# Mutations in a nanobody directed at a calponin-homology domain protein

The target was a calponin-homology (CH) domain-containing protein from Euteleostomi.

Target sequence: MRLTDKTISTSLPVVDLIDAIQPGSINYDLVKTGSLSDEDKHENAKYAVSMARRIGARVYALPDDLVEVKPKMVMTVFACLMGRGMKV

Starting nanobody, numbered sequentially along the chain: DVQLVESGGGSVQAGGSLRLSCAASGRTFGILASAWFRQAPGKEREFVVAIFRKIDAPSYADSVKGRFTISVDNAKDTVYLQMNSLKPEDTAVYYCAALGRGPYTGRVEPYWGLGTQVTVSS

Predicted starting complex, target first:
Amino acid sequence: MRLTDKTISTSLPVVDLIDAIQPGSINYDLVKTGSLSDEDKHENAKYAVSMARRIGARVYALPDDLVEVKPKMVMTVFACLMGRGMKV
Amino acid sequence: DVQLVESGGGSVQAGGSLRLSCAASGRTFGILASAWFRQAPGKEREFVVAIFRKIDAPSYADSVKGRFTISVDNAKDTVYLQMNSLKPEDTAVYYCAALGRGPYTGRVEPYWGLGTQVTVSS
Repeated sequence: MRLTDKTISTSLPVVDLIDAIQPGSINYDLVKTGSLSDEDKHENAKYAVSMARRIGARVYALPDDLVEVKPKMVMTVFACLMGRGMKV
Repeated sequence: DVQLVESGGGSVQAGGSLRLSCAASGRTFGILASAWFRQAPGKEREFVVAIFRKIDAPSYADSVKGRFTISVDNAKDTVYLQMNSLKPEDTAVYYCAALGRGPYTGRVEPYWGLGTQVTVSS
């Protein structure tokens, strides 16, 4: 699967990264998949931002920053999560 | 699955330049984003820069903005960090990182290199 603005706008890569950092932290029953409406994307983004903060990442991005794929904000979310996952 | 090897570290005087390389091997077509982090002695690992491999929109930490440049050579599966105007506070172990899809789940996972030392003397 290629990285595209459409893939990022679903927030699935962010959700997947959260679960990779802290396995079991994501309830995938709450995550929308398949053909997503704009509302589905917004709900995924809200869940992703909320869960990133819950596992300790200092995320300042808003859900709309993920849905709209604002490059700097998306990358800061990934950077915060990657930094949280590396505690060595 | 994905292996990252950093090189290009070393010692340099303040004001100097170094170019770090991060060679990726294994399932490299699954890499979504690449990044550099660094860790100075006694400090937590900090973000330096990240870039999506297919969306050329790098994001830099404020402390390195204007001095460091990330670039990607897709043909060699190698990411570079050009570090100019180096300062003693840039002294750290620099780690290459990547976000890629795991081979079995297809979910995004982080991968890390072992790091390369950069020492900047005044």

All structures and binding effects were computed rather than measured, and may be mistaken.

## Lys54→Tyr/Glu109→Trp

In the binder, Lys54 of CDR2 grazed target Arg2 and Leu3, and Glu109 of CDR3 grazed target Ala20. When Lys54→Tyr/Glu109→Trp was introduced, the predicted complex was weaker than that of the starting nanobody, which remained the working design. The mutant could not be placed reliably on the target, so its contacts offered no explanation.

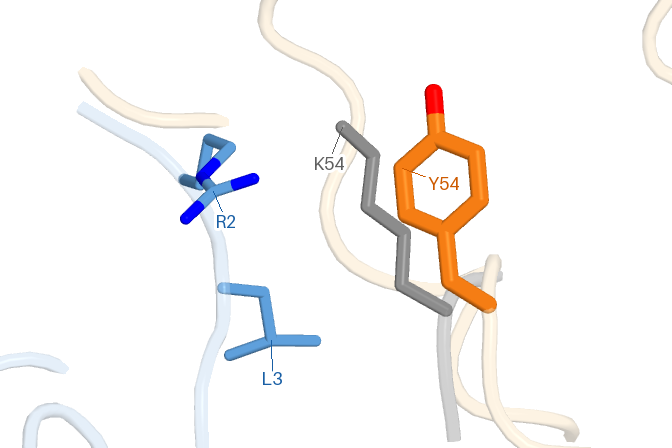
Lys54→Tyr is overlaid on the earlier pose near target Arg2 and Leu3, with the old side chain gray, the new one orange and target residues blue. These views use one predicted model apiece and draw its polar contacts as dashes; some don't hold up in repeat predictions, and the text doesn't count them.

## Ala97→Ile/Arg107→Tyr

In CDR3, Ala97 lightly touched target Met82, while Arg107 lay against target Asp16 and Tyr28 and formed a salt bridge with Asp19. In a word, the prediction for Ala97→Ile/Arg107→Tyr was worse. No dependable pose emerged. Tyrosine may have cost a useful positive charge beside the target's aspartates, or the branched isoleucine may have fitted poorly.

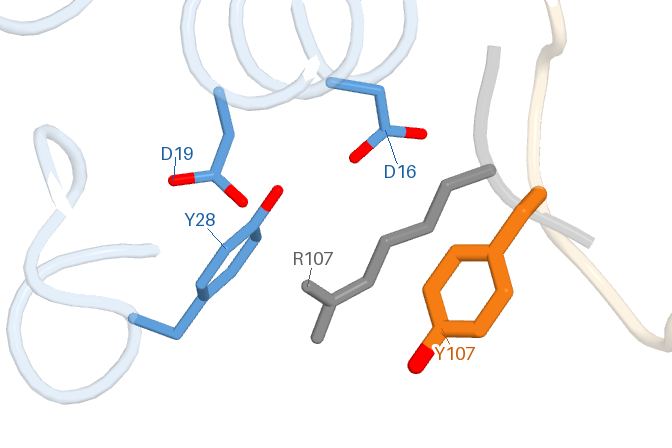
Arg107→Tyr is overlaid on the earlier pose beside target Asp16, Asp19 and Tyr28.

## Ala97→Leu/Pro110→Asp

This mutant changed binder Ala97, next to target Met82, together with CDR3 Pro110, which rested on target Leu17. Relative to the working design, Ala97→Leu/Pro110→Asp made a poorer predicted binder and was dropped. Its placement was uncertain, but a carboxylate against leucine and extra bulk at position 97 were both plausible liabilities.

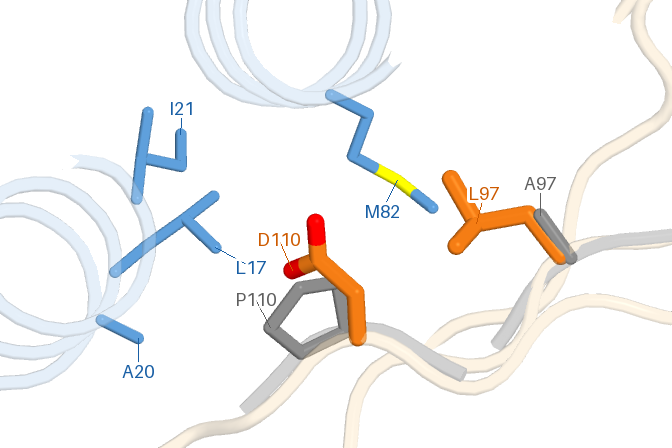
Ala97→Leu/Pro110→Asp is overlaid on the earlier pose with target Leu17, Ala20, Ile21 and Met82.

## Ala33→Ile/Pro103→Ser

Neither Ala33 of CDR1 nor Pro103 of CDR3 had a consistent contact with the target. With Ala33→Ile/Pro103→Ser, the binder was predicted to bind more tightly, and this mutant became the working design.

Ile33 reached target Met75 and Phe78, whereas Ser103 still had no regular partner. Binder Phe52 gained target Pro71 and lost Phe78, and binder Leu32 left target Leu3. The larger side chain at position 33 probably covered hydrophobic helix surface beyond the reach of alanine, although an effect of serine on the CDR3 loop could not be excluded.

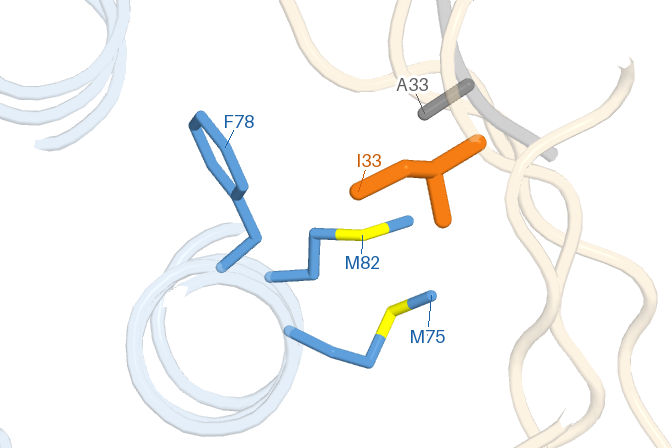
Ala33→Ile is shown with target Met75, Phe78 and Met82.

## Leu32→Phe/Phe52→Asp

Leu32 of CDR1 now lay on target Phe78, and Phe52 of CDR2 covered target Pro71, Val74 and Met75. The change modelled here was Leu32→Phe/Phe52→Asp, and it appeared to enhance binding. Both mutations were carried forward.

Phe32 spanned target Leu3 and Phe78, while Asp52 only brushed target Met75. Binder Ile33 gained target Met82 and binder Val108 gained target Leu17, though binder Arg107 stopped packing against target Tyr28. An aromatic ring may have been more useful in CDR1 than in CDR2, letting the binder settle onto the hydrophobic surface, but neither mutation was tested alone.

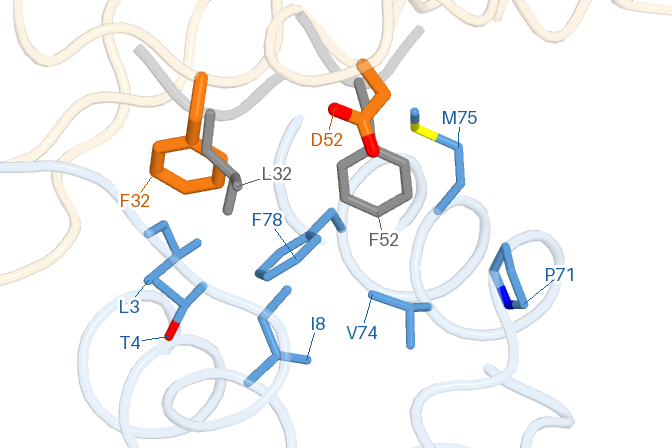
Leu32→Phe/Phe52→Asp is shown with target residues including Leu3, Pro71, Val74, Met75 and Phe78.

## Phe29→Leu/Phe32→Met

In CDR1, Phe29 skimmed target Met1, and Phe32 bridged target Leu3 and Phe78. When Phe29→Leu/Phe32→Met was introduced, the computed complex was weaker, and both phenylalanines were kept.

Leu29 made no persistent contact, and Met32 met target Met1 in place of Leu3 and Phe78. Binder Asp52 gained target Leu3, but binder Val108 lost target Leu17. Flexible methionine was probably a poor substitute for a broad, rigid ring.

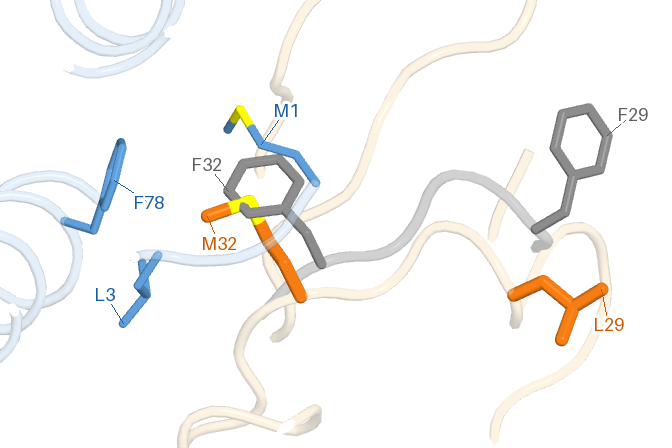
Phe29→Leu/Phe32→Met is shown with target Met1, Leu3 and Phe78.

## Phe29→Lys/Val108→Asp

Binder Phe29 had only marginal contact with target Met1, whereas Val108 of CDR3 sat against target Pro13 and Leu17. Put briefly, the prediction for Phe29→Lys/Val108→Asp was far worse. No reliable pose was obtained. A likely cost was stripping water from aspartate against a nonpolar patch, although the lysine may also have contributed.

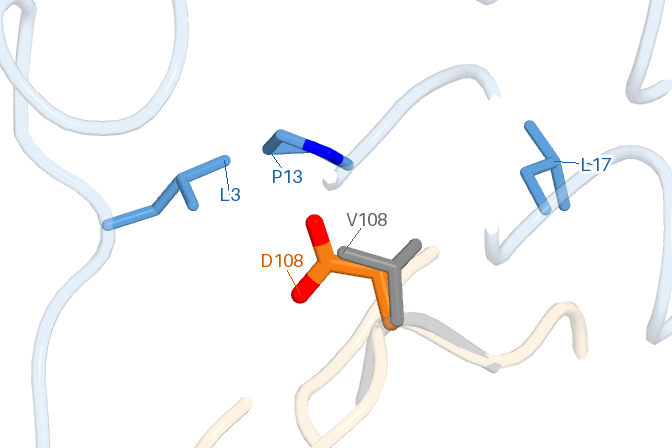
Val108→Asp is overlaid on the earlier pose with target Leu3, Pro13 and Leu17.

## Asp52→Ile/Arg107→His

Binder Asp52 grazed target Met75. Binder Arg107 lay against target Asp16, formed salt bridges with Asp16 and Asp19, and hydrogen-bonded to target Tyr28. Relative to the working design, Asp52→Ile/Arg107→His made a much poorer predicted binder.

Ile52 contacted target Ile8 and Met75, and binder Ser59 also reached Met75, but binder Ile33 lost target Met82. His107 lay on target Asp16 and Tyr28 without the former polar bonds. The added CDR2 packing may have displaced CDR1, and a mostly neutral histidine probably suited the acidic patch less well.

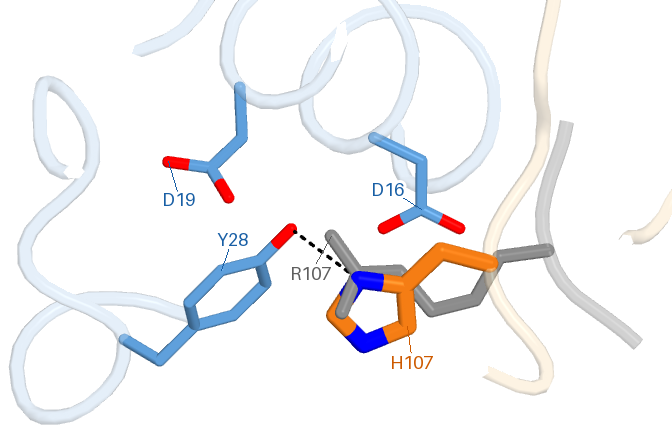
Arg107→His is shown with target Asp16, Asp19 and Tyr28.

## Leu99→Pro/Val108→Ser

In CDR3, Leu99 contacted target Leu17, Phe78 and Met82, and Val108 contacted target Pro13 and Leu17. With Leu99→Pro/Val108→Ser, the binder was predicted to bind far less tightly, and the mutant was discarded. Its binding geometry was unresolved. Proline may have distorted the backbone near the base of the loop, while serine offered less hydrophobic surface than valine.

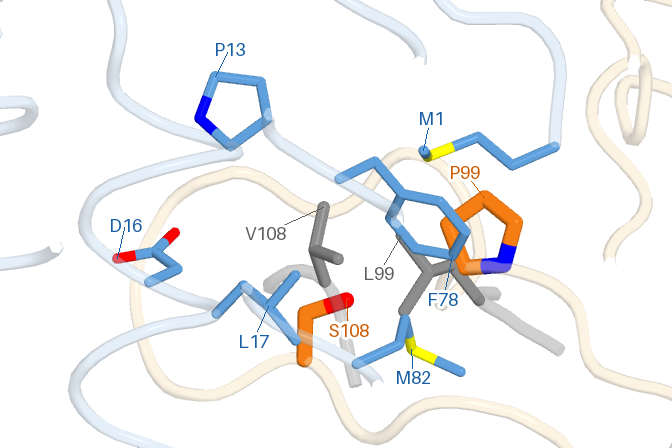
Leu99→Pro/Val108→Ser is shown with target residues including Pro13, Leu17, Phe78 and Met82.

## Ile33→Arg/Ala57→Ile

Binder Ile33 lay against target Met75, Phe78 and Met82, while Ala57 of CDR2 just reached Met75. The modelled change, Ile33→Arg/Ala57→Ile, appeared to impair binding severely. The mutant had no trustworthy pose. A long, charged arginine was probably ill suited to this hydrophobic helix face, though the effect of Ile57 could not be separated.

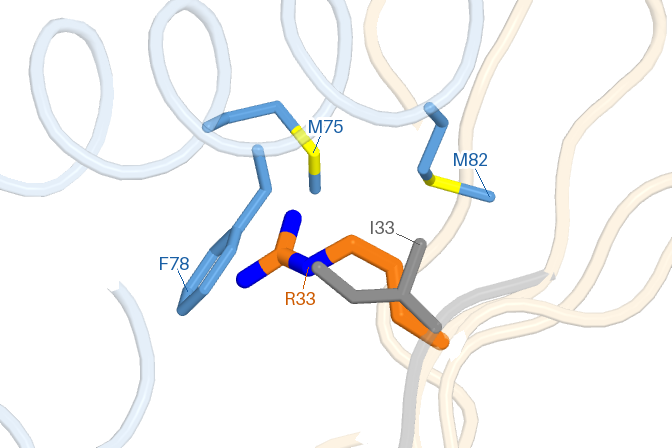
Ile33→Arg is overlaid on the earlier pose with target Met75, Phe78 and Met82.

## Asp52→Leu/Val108→Glu

Binder Asp52 bordered target Met75, and binder Val108 rested on target Pro13 and Leu17. When Asp52→Leu/Val108→Glu was introduced, the predicted complex was much weaker, leaving the working design unchanged. New contacts could not be assigned with confidence. The result echoed that with aspartate at position 108, suggesting that a longer side chain did not make a carboxylate acceptable there, although Leu52 may have shared the responsibility.

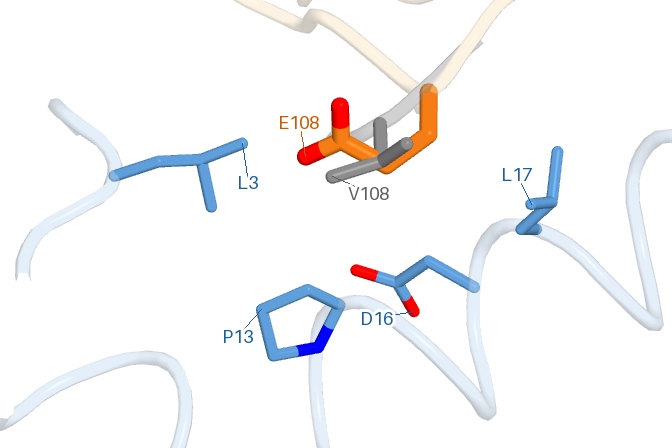
Val108→Glu is shown with target Leu3, Pro13, Asp16 and Leu17.

## Leu99→Ala/Arg107→Lys

Binder Leu99 touched target Leu17, Phe78 and Met82, while binder Arg107 held its salt bridges to target Asp16 and Asp19 and its hydrogen bond to Tyr28. In a word, the prediction for Leu99→Ala/Arg107→Lys was better, and the mutant became the working design.

Ala99 retained only target Met82, and Lys107 lay against target Asp16 without those polar bonds. The contacts therefore did not explain the gain. Conceivably, alanine relieved crowding while lysine preserved a positive charge near the aspartates.

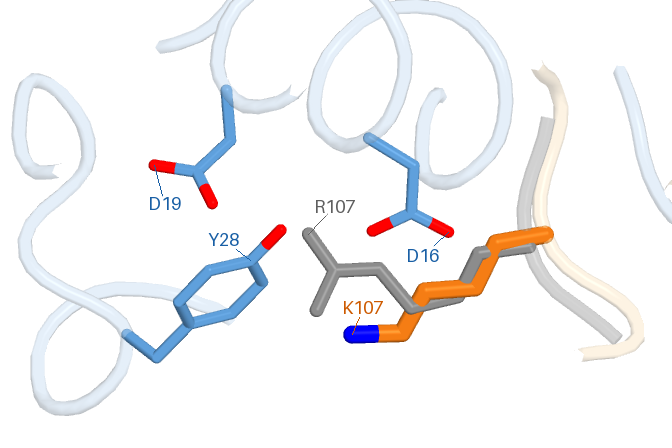
Arg107→Lys is shown with target Asp16, Asp19 and Tyr28.

## Arg101→Gln/Val108→Tyr

In the new working design, Arg101 of CDR3 lay on target Leu3, and binder Val108 sat among target Leu3, Pro13 and Leu17. Relative to that design, Arg101→Gln/Val108→Tyr made a far poorer predicted binder.

Gln101 merely brushed target Met1. Tyr108 kept target Leu3 and Pro13 and added packing and a backbone hydrogen bond with Asp16, but lost Leu17. The ring may have been too large for the valine site, and the lost packing at position 101 may have added to the cost.

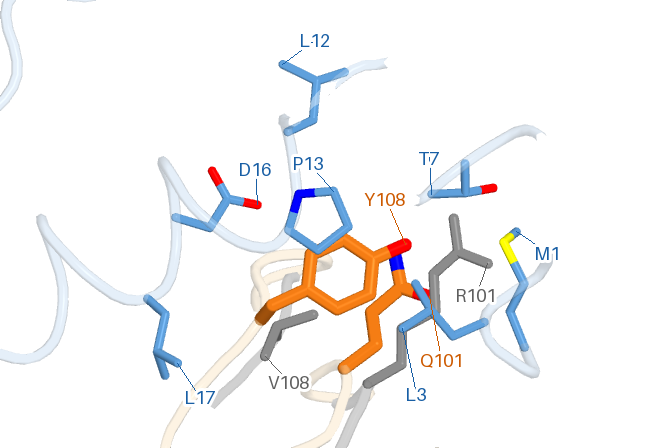
Arg101→Gln/Val108→Tyr is shown with target residues including Met1, Leu3, Pro13, Asp16 and Leu17.

## Ile51→Tyr/Pro110→Thr

Ile51 of CDR2 scarcely reached target Met75, and binder Pro110 rested on target Leu17. With Ile51→Tyr/Pro110→Thr, the binder was computed to bind much less tightly, and neither mutation was kept.

Both new residues preserved those contacts, but others shifted. Binder Phe32 gained target Met1, whereas binder Ile33, Phe37 and Tyr95 lost target Met75, Met86 and Val88, respectively. Such dispersed losses suggested altered seating, perhaps from the bulk of tyrosine or the removal of proline's backbone constraint.

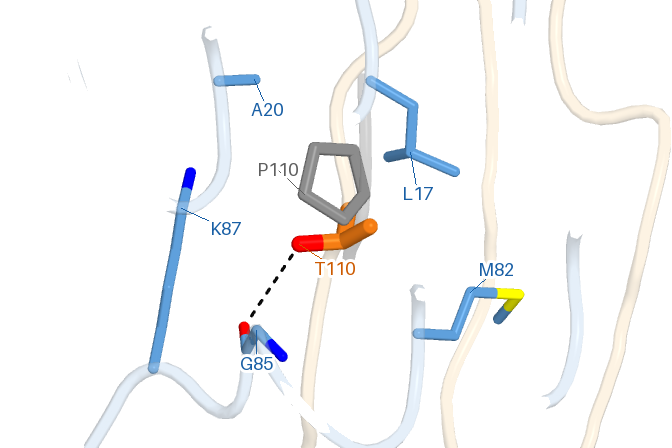
Pro110→Thr is shown with target Leu17, Ala20, Met82, Gly85 and Lys87.

## Phe32→Tyr/Ala50→Tyr

Binder Phe32 spanned target Leu3 and Phe78, and Ala50 of CDR2 sat against target Met75. What was modelled here was Phe32→Tyr/Ala50→Tyr, and it appeared to impair binding greatly.

Tyr32 kept target Leu3 but lost Phe78, and Tyr50 found no partner beyond target Met75. The hydroxyl at position 32 may have been unwelcome in a nonpolar site, or the ring at position 50 may have crowded the target helix.

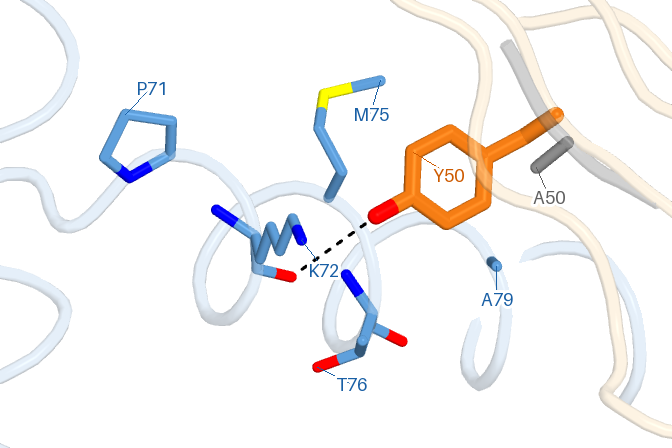
Ala50→Tyr is shown with target Pro71, Lys72, Met75, Thr76 and Ala79.

## Ala99→Met/Val108→Leu

Binder Ala99 touched target Met82, and binder Val108 touched target Leu3, Pro13 and Leu17. When Ala99→Met/Val108→Leu was introduced, the modelled complex was far weaker, and the smaller residues stayed.

Met99 reached target Leu17 as well as Met82. Leu108 kept target Pro13 but exchanged Leu3 and Leu17 for Met1 and Phe78. As both replacements were hydrophobic, the likelier problem was shape, with two enlarged side chains competing for limited space.

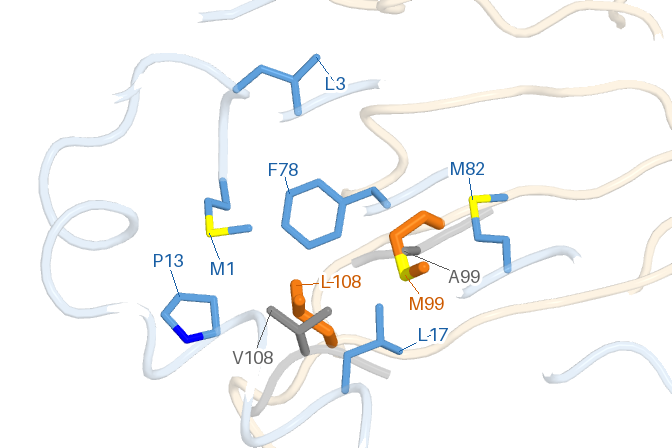
Ala99→Met/Val108→Leu is shown with target Met1, Leu3, Pro13, Leu17, Phe78 and Met82.

## Gly30→Arg/Asp52→Gly

Gly30 of CDR1 grazed target Met1, and binder Asp52 lightly touched target Pro71 and Met75. Summed up in a word, the prediction for Gly30→Arg/Asp52→Gly was worse, and the working design stood.

Arg30 lay against target Met1, Gly52 skimmed target Leu3 and Met75, and binder Lys54 gained target Arg2. These contacts did not account for the decline, though glycine may have loosened CDR2.

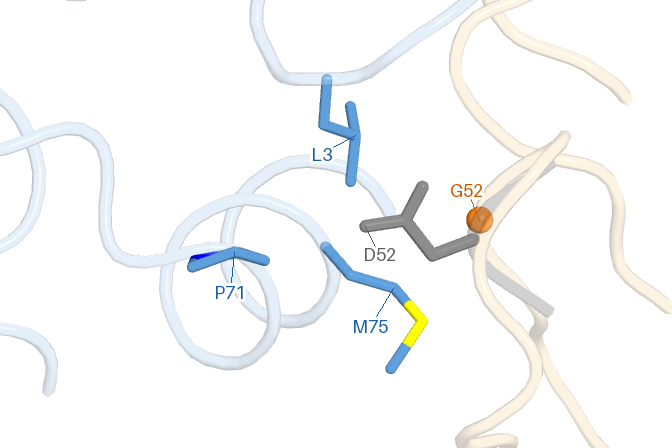
Asp52→Gly is shown with target Leu3, Pro71 and Met75.

## Leu32→Phe/Ala33→Ile/Phe52→Asp/Leu99→Ala/Pro103→Ser/Arg107→Lys

The best design combined these six mutations and was predicted to bind far better than the starting nanobody, with a confidently modelled interface.

Final sequence: DVQLVESGGGSVQAGGSLRLSCAASGRTFGIFISAWFRQAPGKEREFVVAIDRKIDAPSYADSVKGRFTISVDNAKDTVYLQMNSLKPEDTAVYYCAAAGRGSYTGKVEPYWGLGTQVTVSS

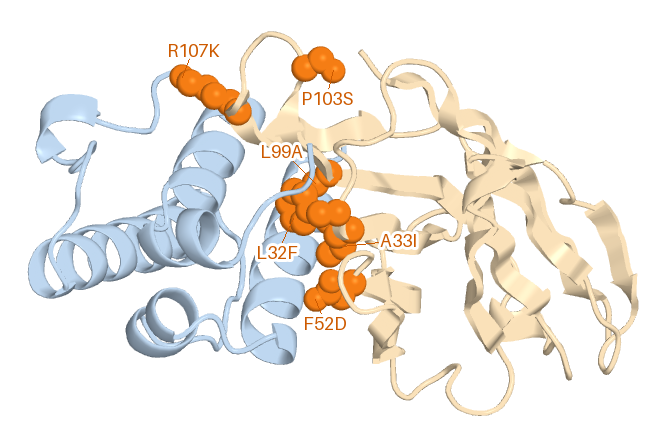
The final complex is shown with the target pale blue, the binder pale orange and the side chains that differ from the start as orange spheres.

The predictions favored closely fitted hydrophobic cover of the target helix bearing Met75, Phe78 and Met82. In the binder, this meant phenylalanine at position 32, also reaching target Leu3, isoleucine at 33, and small alanines at 50 and 99. The framework residues Phe37, Arg45, Phe47, Tyr95 and Trp112, which were never varied, extended the interface along the target from Ala79 to Val88.

In CDR3, the favored design placed a compact valine at 108 among target Leu3, Pro13 and Leu17, proline at 110 on target Leu17, and arginine at 101 on target Leu3. A positive side chain at binder position 107 seemed to suit the area around target Asp16 even without a salt bridge. At binder position 52, aspartate was favored despite making little contact.

The predictions disfavored mutants with charge at binder positions 33, 108 or 110, polar or larger residues at 108, uncharged rings at 107, or added bulk at 50, 97 or 99. Because every mutation came paired with another, these preferences remained inferences, but together they pointed to fit as a better guide than added contact.